# Shaping a nanobody against a mussel stanniocalcin-like protein

A phenylalanine sits on one of this target's helices, with a tyrosine a turn before it and a glutamate a turn after, in a region rich in aromatic rings. The target is a stanniocalcin-like protein from Mytilus, possibly a single domain of it, and the binder is a 121-residue nanobody.

Target sequence: MTPLRYNMQDVRSECTDWAHNGTCDFYDCFEQRFPCGSSGYALGYGGKYCRKFQQPQFRSLFNAAGQVFLDKMSKCEMDAVLPFYEQQSITCSAEYDMVFKHQEDCYIQSGYCDVVLE

Starting nanobody: QVQLVESGGGLVQAGGSLRLSCAASGFTVSDVDTHWYRQAPGKEREWVAAIMANSDDTHYADSVKGRFTISRDNAKNTVYLQMNSLKPEDTAVYYCNVMIGSVSEPFGYYWGQGTQVTVSS

Folding the sequences together gives this model.
Amino acid sequence: MTPLRYNMQDVRSECTDWAHNGTCDFYDCFEQRFPCGSSGYALGYGGKYCRKFQQPQFRSLFNAAGQVFLDKMSKCEMDAVLPFYEQQSITCSAEYDMVFKHQEDCYIQSGYCDVVLE
Amino acid sequence: QVQLVESGGGLVQAGGSLRLSCAASGFTVSDVDTHWYRQAPGKEREWVAAIMANSDDTHYADSVKGRFTISRDNAKNTVYLQMNSLKPEDTAVYYCNVMIGSVSEPFGYYWGQGTQVTVSS
């Protein structure tokens, strides 16, 4: 069982704004509030893929619709994690569980069917 | 074409073990993150485990941590789920899942057809 992590910083409105805007700096805020380390969700998965999706070299491999999909995926994942950021305590594994539980929903909401099927 | 085929399910007594296989074709399994999910009748699909692309990093749901092990055999292009100390609540259809995309390939979110695991008390 992964132990509970209590918050190390208060919720900051700047950080919640970053999550709503799809700004990857949100994951640094998350890590500061709940230090789960380099293998935790915020640094090891969410932040890593968020920043990869923003790299110009990576984005240039996609057409315009594909780039919109990347942006929507990043925002959908942040929206899924934002309620955890706002809690008083979490388990570091619960972030992974919740994000991966909703991963298909994010994929569909981000327009996969619009860019590949039609 | 991308295909995932699960196998290795069956009926087992509580406390027993099973190893599930997810055989992949149409892509190189080590290049993508691979997940196992499960769904019991009348319940929402539940994430179980993941093995990350191009590394041996693994992650597990709390309900299976310490009992299940996800692994990958690159030579066979196959991901495994070793399930030990099985409980009746592990009864479900188990699915493997990948998300494929980047460069010259369109994004795809692919599921296998599933394999039934039944754990009797």

All structures and outcomes here are computed, with each effect judged by comparing predicted interfaces, and nothing is measured. Residues are numbered sequentially along each chain, without an antibody numbering scheme.

## The binder's CDR loops

The starting nanobody has no reliably predicted placement on the target. The first design puts histidine in place of its Phe107 and serine in place of its Tyr109, and the result is a predicted loss. Both substitutions make CDR3 more polar, but the placement stays uncertain, so contacts cannot explain the outcome.

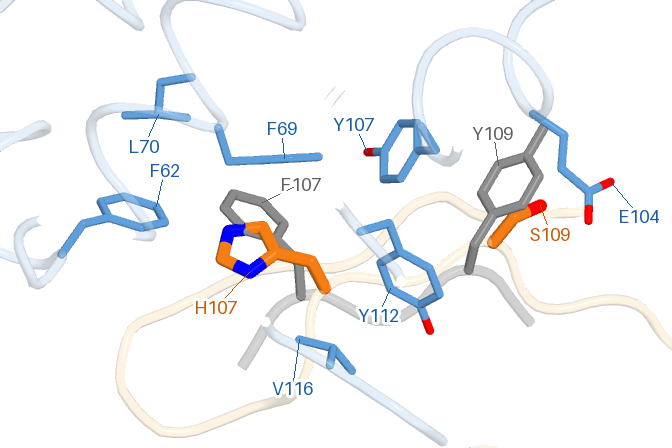
His107 and Ser109 with target Phe62, Phe69, Tyr107 and Tyr112; old side chains are gray, new ones orange and target residues blue. Throughout, dashed lines are the polar contacts of just the one model drawn; the discussion ignores those that don't recur across predictions.

Phenylalanine in place of the binder's Asp33, with tryptophan in place of its Tyr109, is predicted to impair binding. The added aromatic bulk in CDR1 and CDR3 produces no dependable complex.

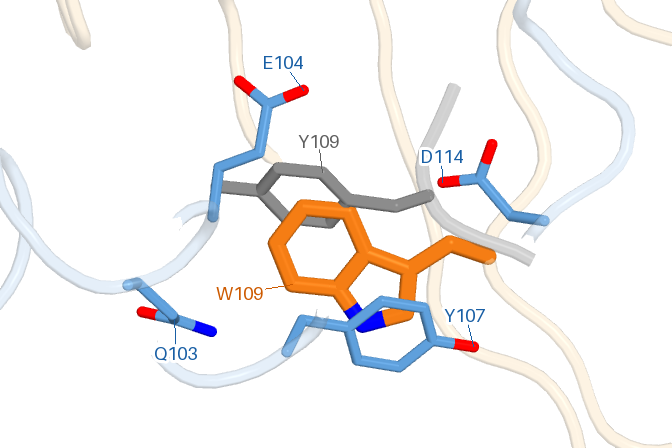
Tryptophan at binder position 109, with target Gln103, Glu104 and Tyr107.

Threonine in place of the binder's Ser102 leaves the prediction about level. This CDR3 substitution adds only a methyl group, and the threonine makes no consistent contact with the target.

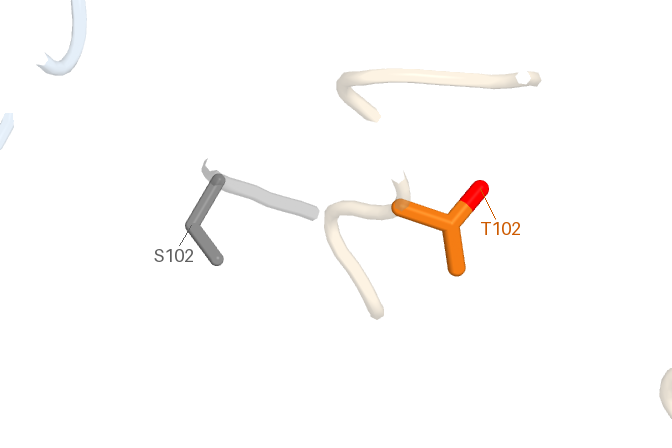
Threonine at binder position 102, with no target residue near enough to draw.

Isoleucine in place of Ser30 in CDR1, with asparagine in place of Asp57 in CDR2, makes little predicted difference. One adds hydrophobic surface and the other removes a charge, but neither steadily engages the target.

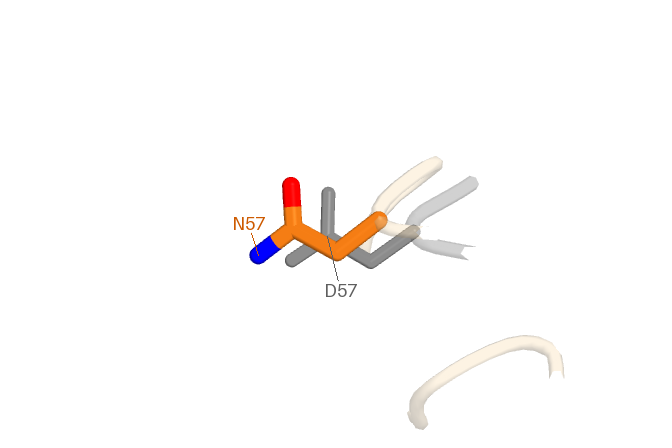
Asparagine at binder position 57, with no target residue in range.

A design with threonine in place of the binder's Asp33 and glutamine in place of its Gly108 comes out behind in the prediction. It gives up a CDR1 charge and a flexible CDR3 residue, and with the placement unresolved, neither can be singled out.

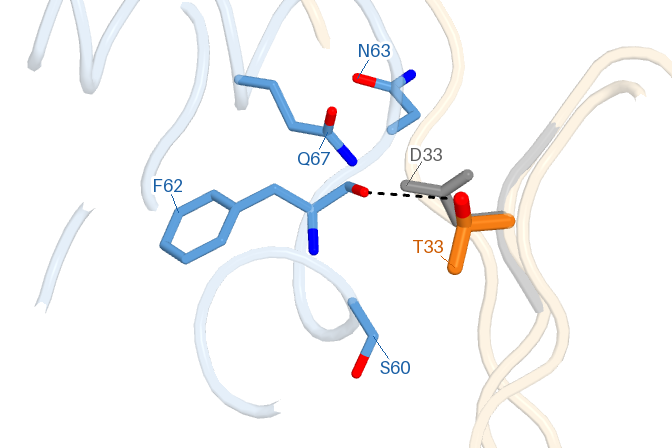
Threonine at binder position 33, with target Ser60, Phe62, Asn63 and Gln67.

Asparagine in place of the binder's Asp33, together with histidine in place of its Tyr109, gives a predicted loss. Both roughly preserve side-chain shape, but there are no trustworthy contacts to interpret.

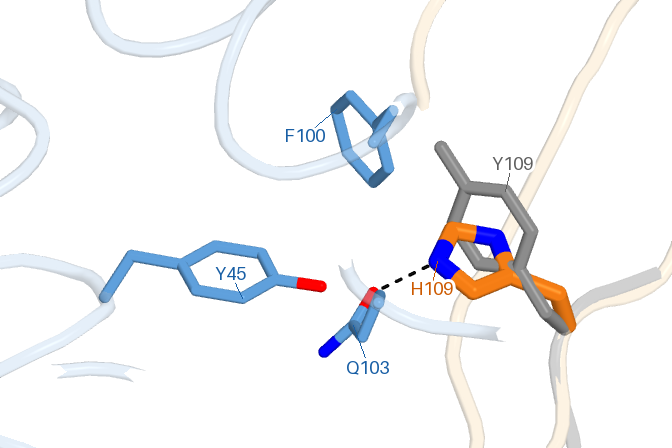
Histidine at binder position 109, with target Tyr45, Phe100 and Gln103.

Methionine in place of the binder's Asp33, on its own, is predicted to impair binding. The placement is again uncertain, but the isolated substitution suggests that the short, charged aspartate is worth keeping.

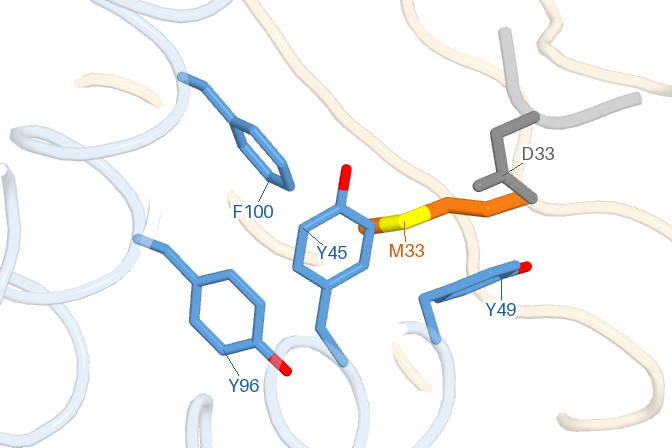
Methionine at binder position 33, with target Tyr45, Tyr49, Tyr96 and Phe100.

## Around the target's Tyr45 and Phe100

With tyrosine in place of His35 in the binder's CDR1, the prediction is essentially unchanged. The new side chain hydrogen-bonds to target Tyr45 and lies against Phe100 and Gln103. Plausible contacts need not make a better design, and the starting sequence remains the best design so far.

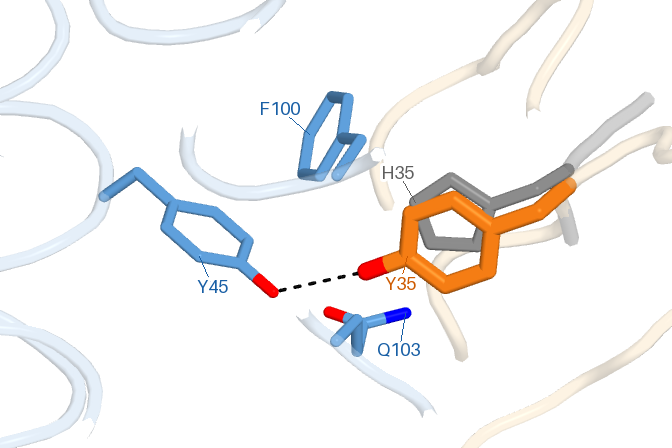
Tyrosine at binder position 35, with target Tyr45, Phe100 and Gln103.

Phenylalanine in place of Met52 in CDR2, with asparagine in place of Met99 in CDR3, brings a predicted gain. The binder now has a defined placement. Its Phe52 nestles among target Tyr45, Tyr96 and Phe100, while its Asn99 hydrogen-bonds to target Gln103. A ring among rings and an amide facing an amide are both sensible matches, though their shares cannot be separated. Both are carried forward.

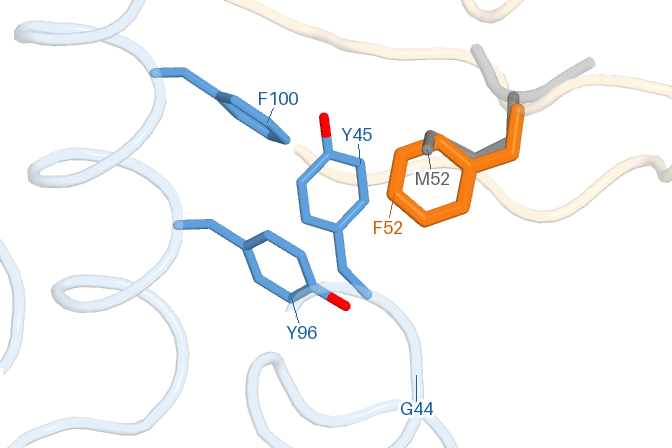
Phenylalanine at binder position 52, with target Gly44, Tyr45, Tyr96 and Phe100.

## CDR3 along the target's helices

Glutamine in place of the binder's Ser104 and valine in place of its Tyr109 produce a large predicted loss against this new best design. Ser104 has no lasting contact, whereas Tyr109 hydrogen-bonds to the backbone of target Glu104 and rests against Glu104 and Tyr107. After the substitutions the binder can no longer be placed reliably, and the pair does not reveal which is responsible.

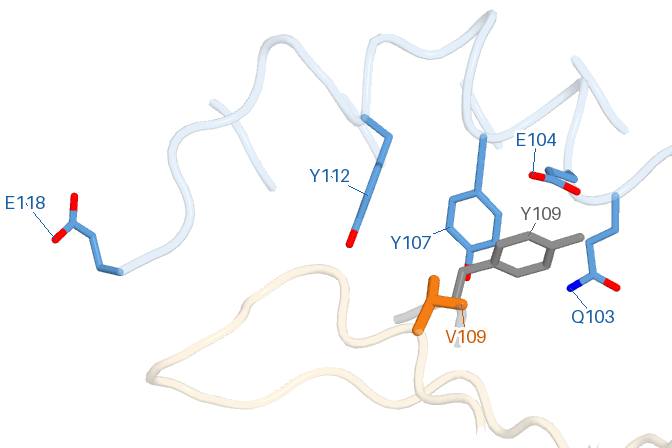
Valine at binder position 109, with target Glu104, Tyr107 and Tyr112.

Proline in place of the binder's Gly101 comes out about even in the prediction. The glycine's backbone hydrogen bond to target Lys52 gives way to glancing contact with target Phe58 and Phe62. The exchange may roughly balance, and glycine stays.

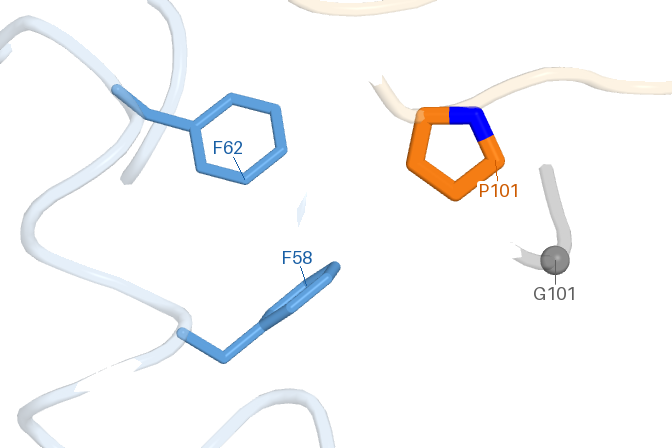
Proline at binder position 101, with target Phe58 and Phe62.

## CDR2 and the aromatic cluster

Tyrosine in place of the binder's Phe52 is predicted to impair binding severely. The phenylalanine's contacts with target Tyr45, Tyr96 and Phe100 give way to an uncertain placement. Only a hydroxyl has been added, so the cluster may lack room for it or a partner to bond with it.

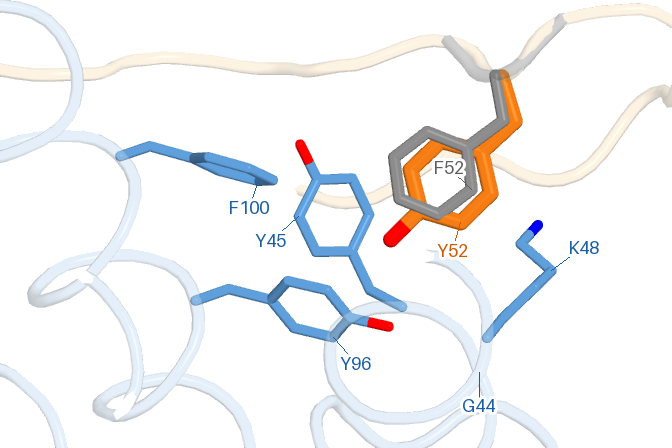
Tyrosine at binder position 52, with target Gly44, Tyr45, Lys48, Tyr96 and Phe100.

Leucine in place of the same Phe52 has no clear predicted effect. It keeps contact with target Tyr96 and Phe100 but loses Tyr45. Nearby, binder Asp33 switches its hydrogen bond from target Tyr49 to Tyr45. Binder Trp47 moves from target Tyr96 to Lys101, binder His59 loses its hydrogen bond to Tyr96, and binder Ala50 meets Phe100. A nonpolar side chain without a ring apparently serves if its neighbors adjust, but Phe52 is retained.

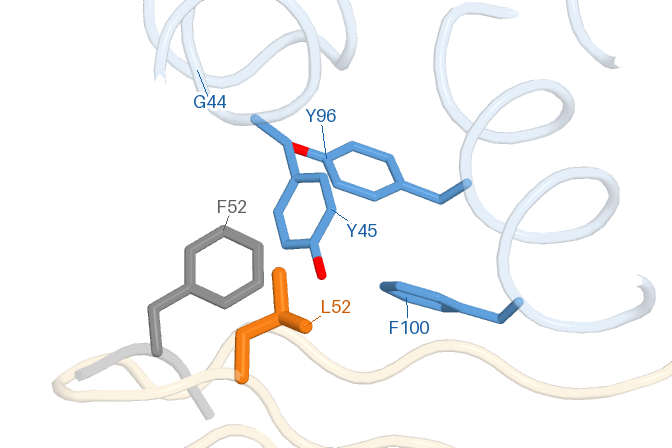
Leucine at binder position 52, with target Gly44, Tyr45, Tyr96 and Phe100.

## CDR3 facing the target's Tyr49 and Phe53

Leucine in place of the binder's Gly101 yields a large predicted gain. Where glycine offers only a backbone hydrogen bond to target Lys52, leucine presses against target Tyr49 and Phe53. Binder Val103 also reaches target Leu61, and binder Phe107 reaches target Leu117. Burying this nonpolar surface, which proline does not reach, probably outweighs the loss of the Lys52 bond and of the one between binder Asn99 and target Gln103. This becomes the best design so far.

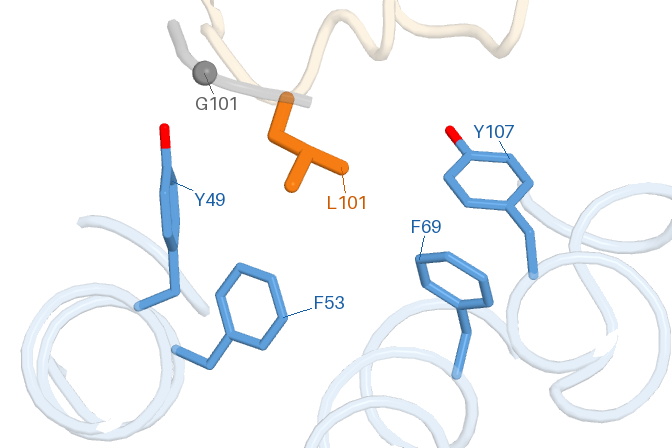
Leucine at binder position 101, with target Tyr49, Phe53, Phe69 and Tyr107.

Next, tryptophan in place of the binder's Leu101 and valine in place of its Tyr109 come out ahead in the prediction. The broad indole ring keeps target Tyr49 and Phe53 and extends to Phe69, and the backbone bond to Lys52 returns. Valine gives up the tyrosine's contacts with target Glu104, stays against Tyr107, and gains side-chain contact and a backbone hydrogen bond with Tyr112. Binder Asn99 leaves target Tyr107 to bond with Gln103 again, while binder Phe107 trades target Val115 for Phe58.

Both substitutions are carried forward, though neither can take the credit alone. Valine at 109 also appears in the earlier large predicted loss, so either its effect depends on its surroundings or the glutamine at binder position 104 causes that setback.

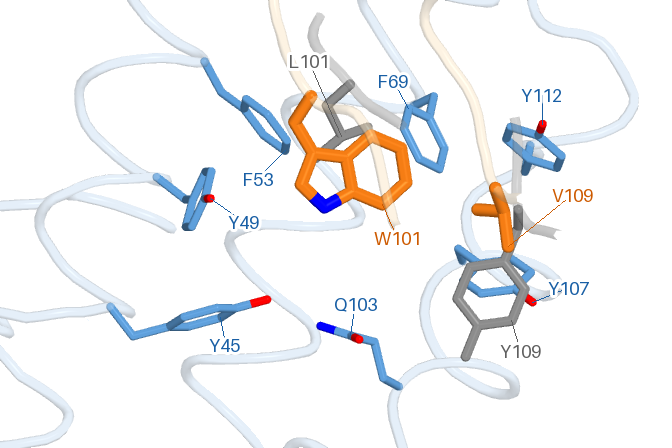
Tryptophan at binder position 101 and valine at 109, with target Tyr49, Phe53, Phe69, Tyr107 and Tyr112.

## Across CDR2 and CDR3

Isoleucine in place of the binder's Phe52, with aspartate in place of its Ser102, results in a predicted loss. Isoleucine holds on to target Tyr45 but loses Tyr96 and Phe100, although binder Ala50 now meets Phe100. Serine grazes target Lys52 and Phe58, whereas aspartate only grazes Lys52, forming no salt bridge. Binder Phe107 also loses Phe58. Poorer filling of the aromatic cluster is a plausible cause, but the added charge may contribute.

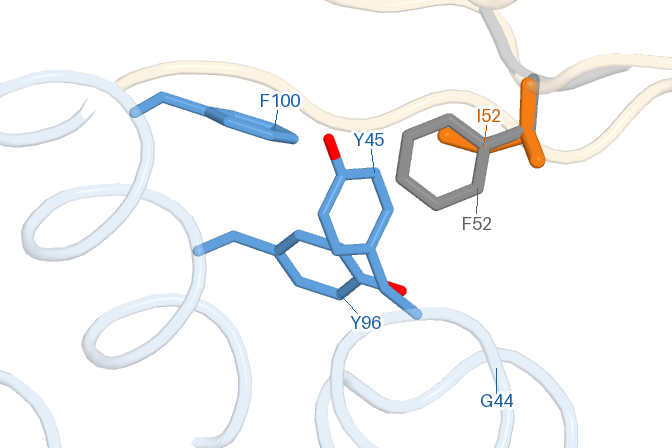
Isoleucine at binder position 52, with target Gly44, Tyr45, Tyr96 and Phe100.

## What the target wants

The best design overall carries Phe52, Asn99, Trp101 and Val109. It comes out far ahead of the start in the prediction, and its interface is modelled with confidence.

Final nanobody: QVQLVESGGGLVQAGGSLRLSCAASGFTVSDVDTHWYRQAPGKEREWVAAIFANSDDTHYADSVKGRFTISRDNAKNTVYLQMNSLKPEDTAVYYCNVNIWSVSEPFGVYWGQGTQVTVSS

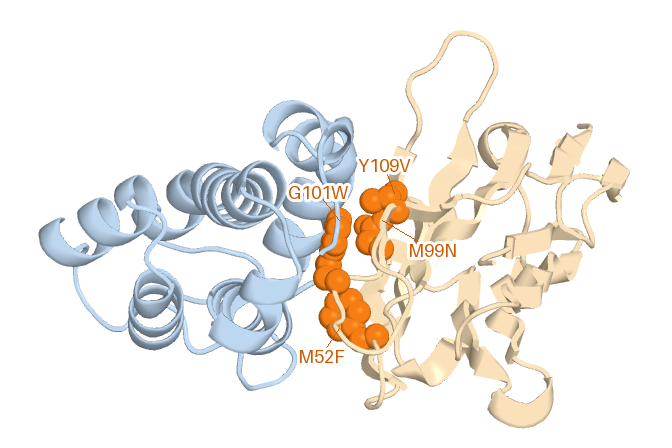
The final complex, with the target pale blue, the binder pale orange and the side chains that differ from the start as orange spheres.

The predictions favor covering two aromatic patches. For target Tyr45, Tyr96 and Phe100, binder position 52 needs a nonpolar side chain, with phenylalanine and leucine about equal. Binder His35, Trp47 and His59 help cover this patch. For target Tyr49, Phe53 and Phe69, position 101 needs a large hydrophobic side chain, and the best design uses tryptophan. Binder Val103 and Phe107 extend the nonpolar contact across target Phe58, Leu61, Phe62 and Leu117, while Val109 sits against target Tyr107 and Tyr112.

Polar contacts complete the modelled interface. Binder Asp33 hydrogen-bonds to target Tyr49, and binder Asn99 to target Gln103. From the framework, Tyr37 bonds to the backbone of target Phe100, Trp111 bonds to target Tyr107, and Arg45 forms a salt bridge with target Glu104.

The predictions argue against tyrosine at binder position 52 and against leaving position 101 as glycine or proline. More tentatively, they discourage replacing Asp33, pairing Ile52 with Asp102, or pairing Gln104 with Val109. The substitutions at binder positions 30 and 57, which sit clear of the target, bring no predicted benefit.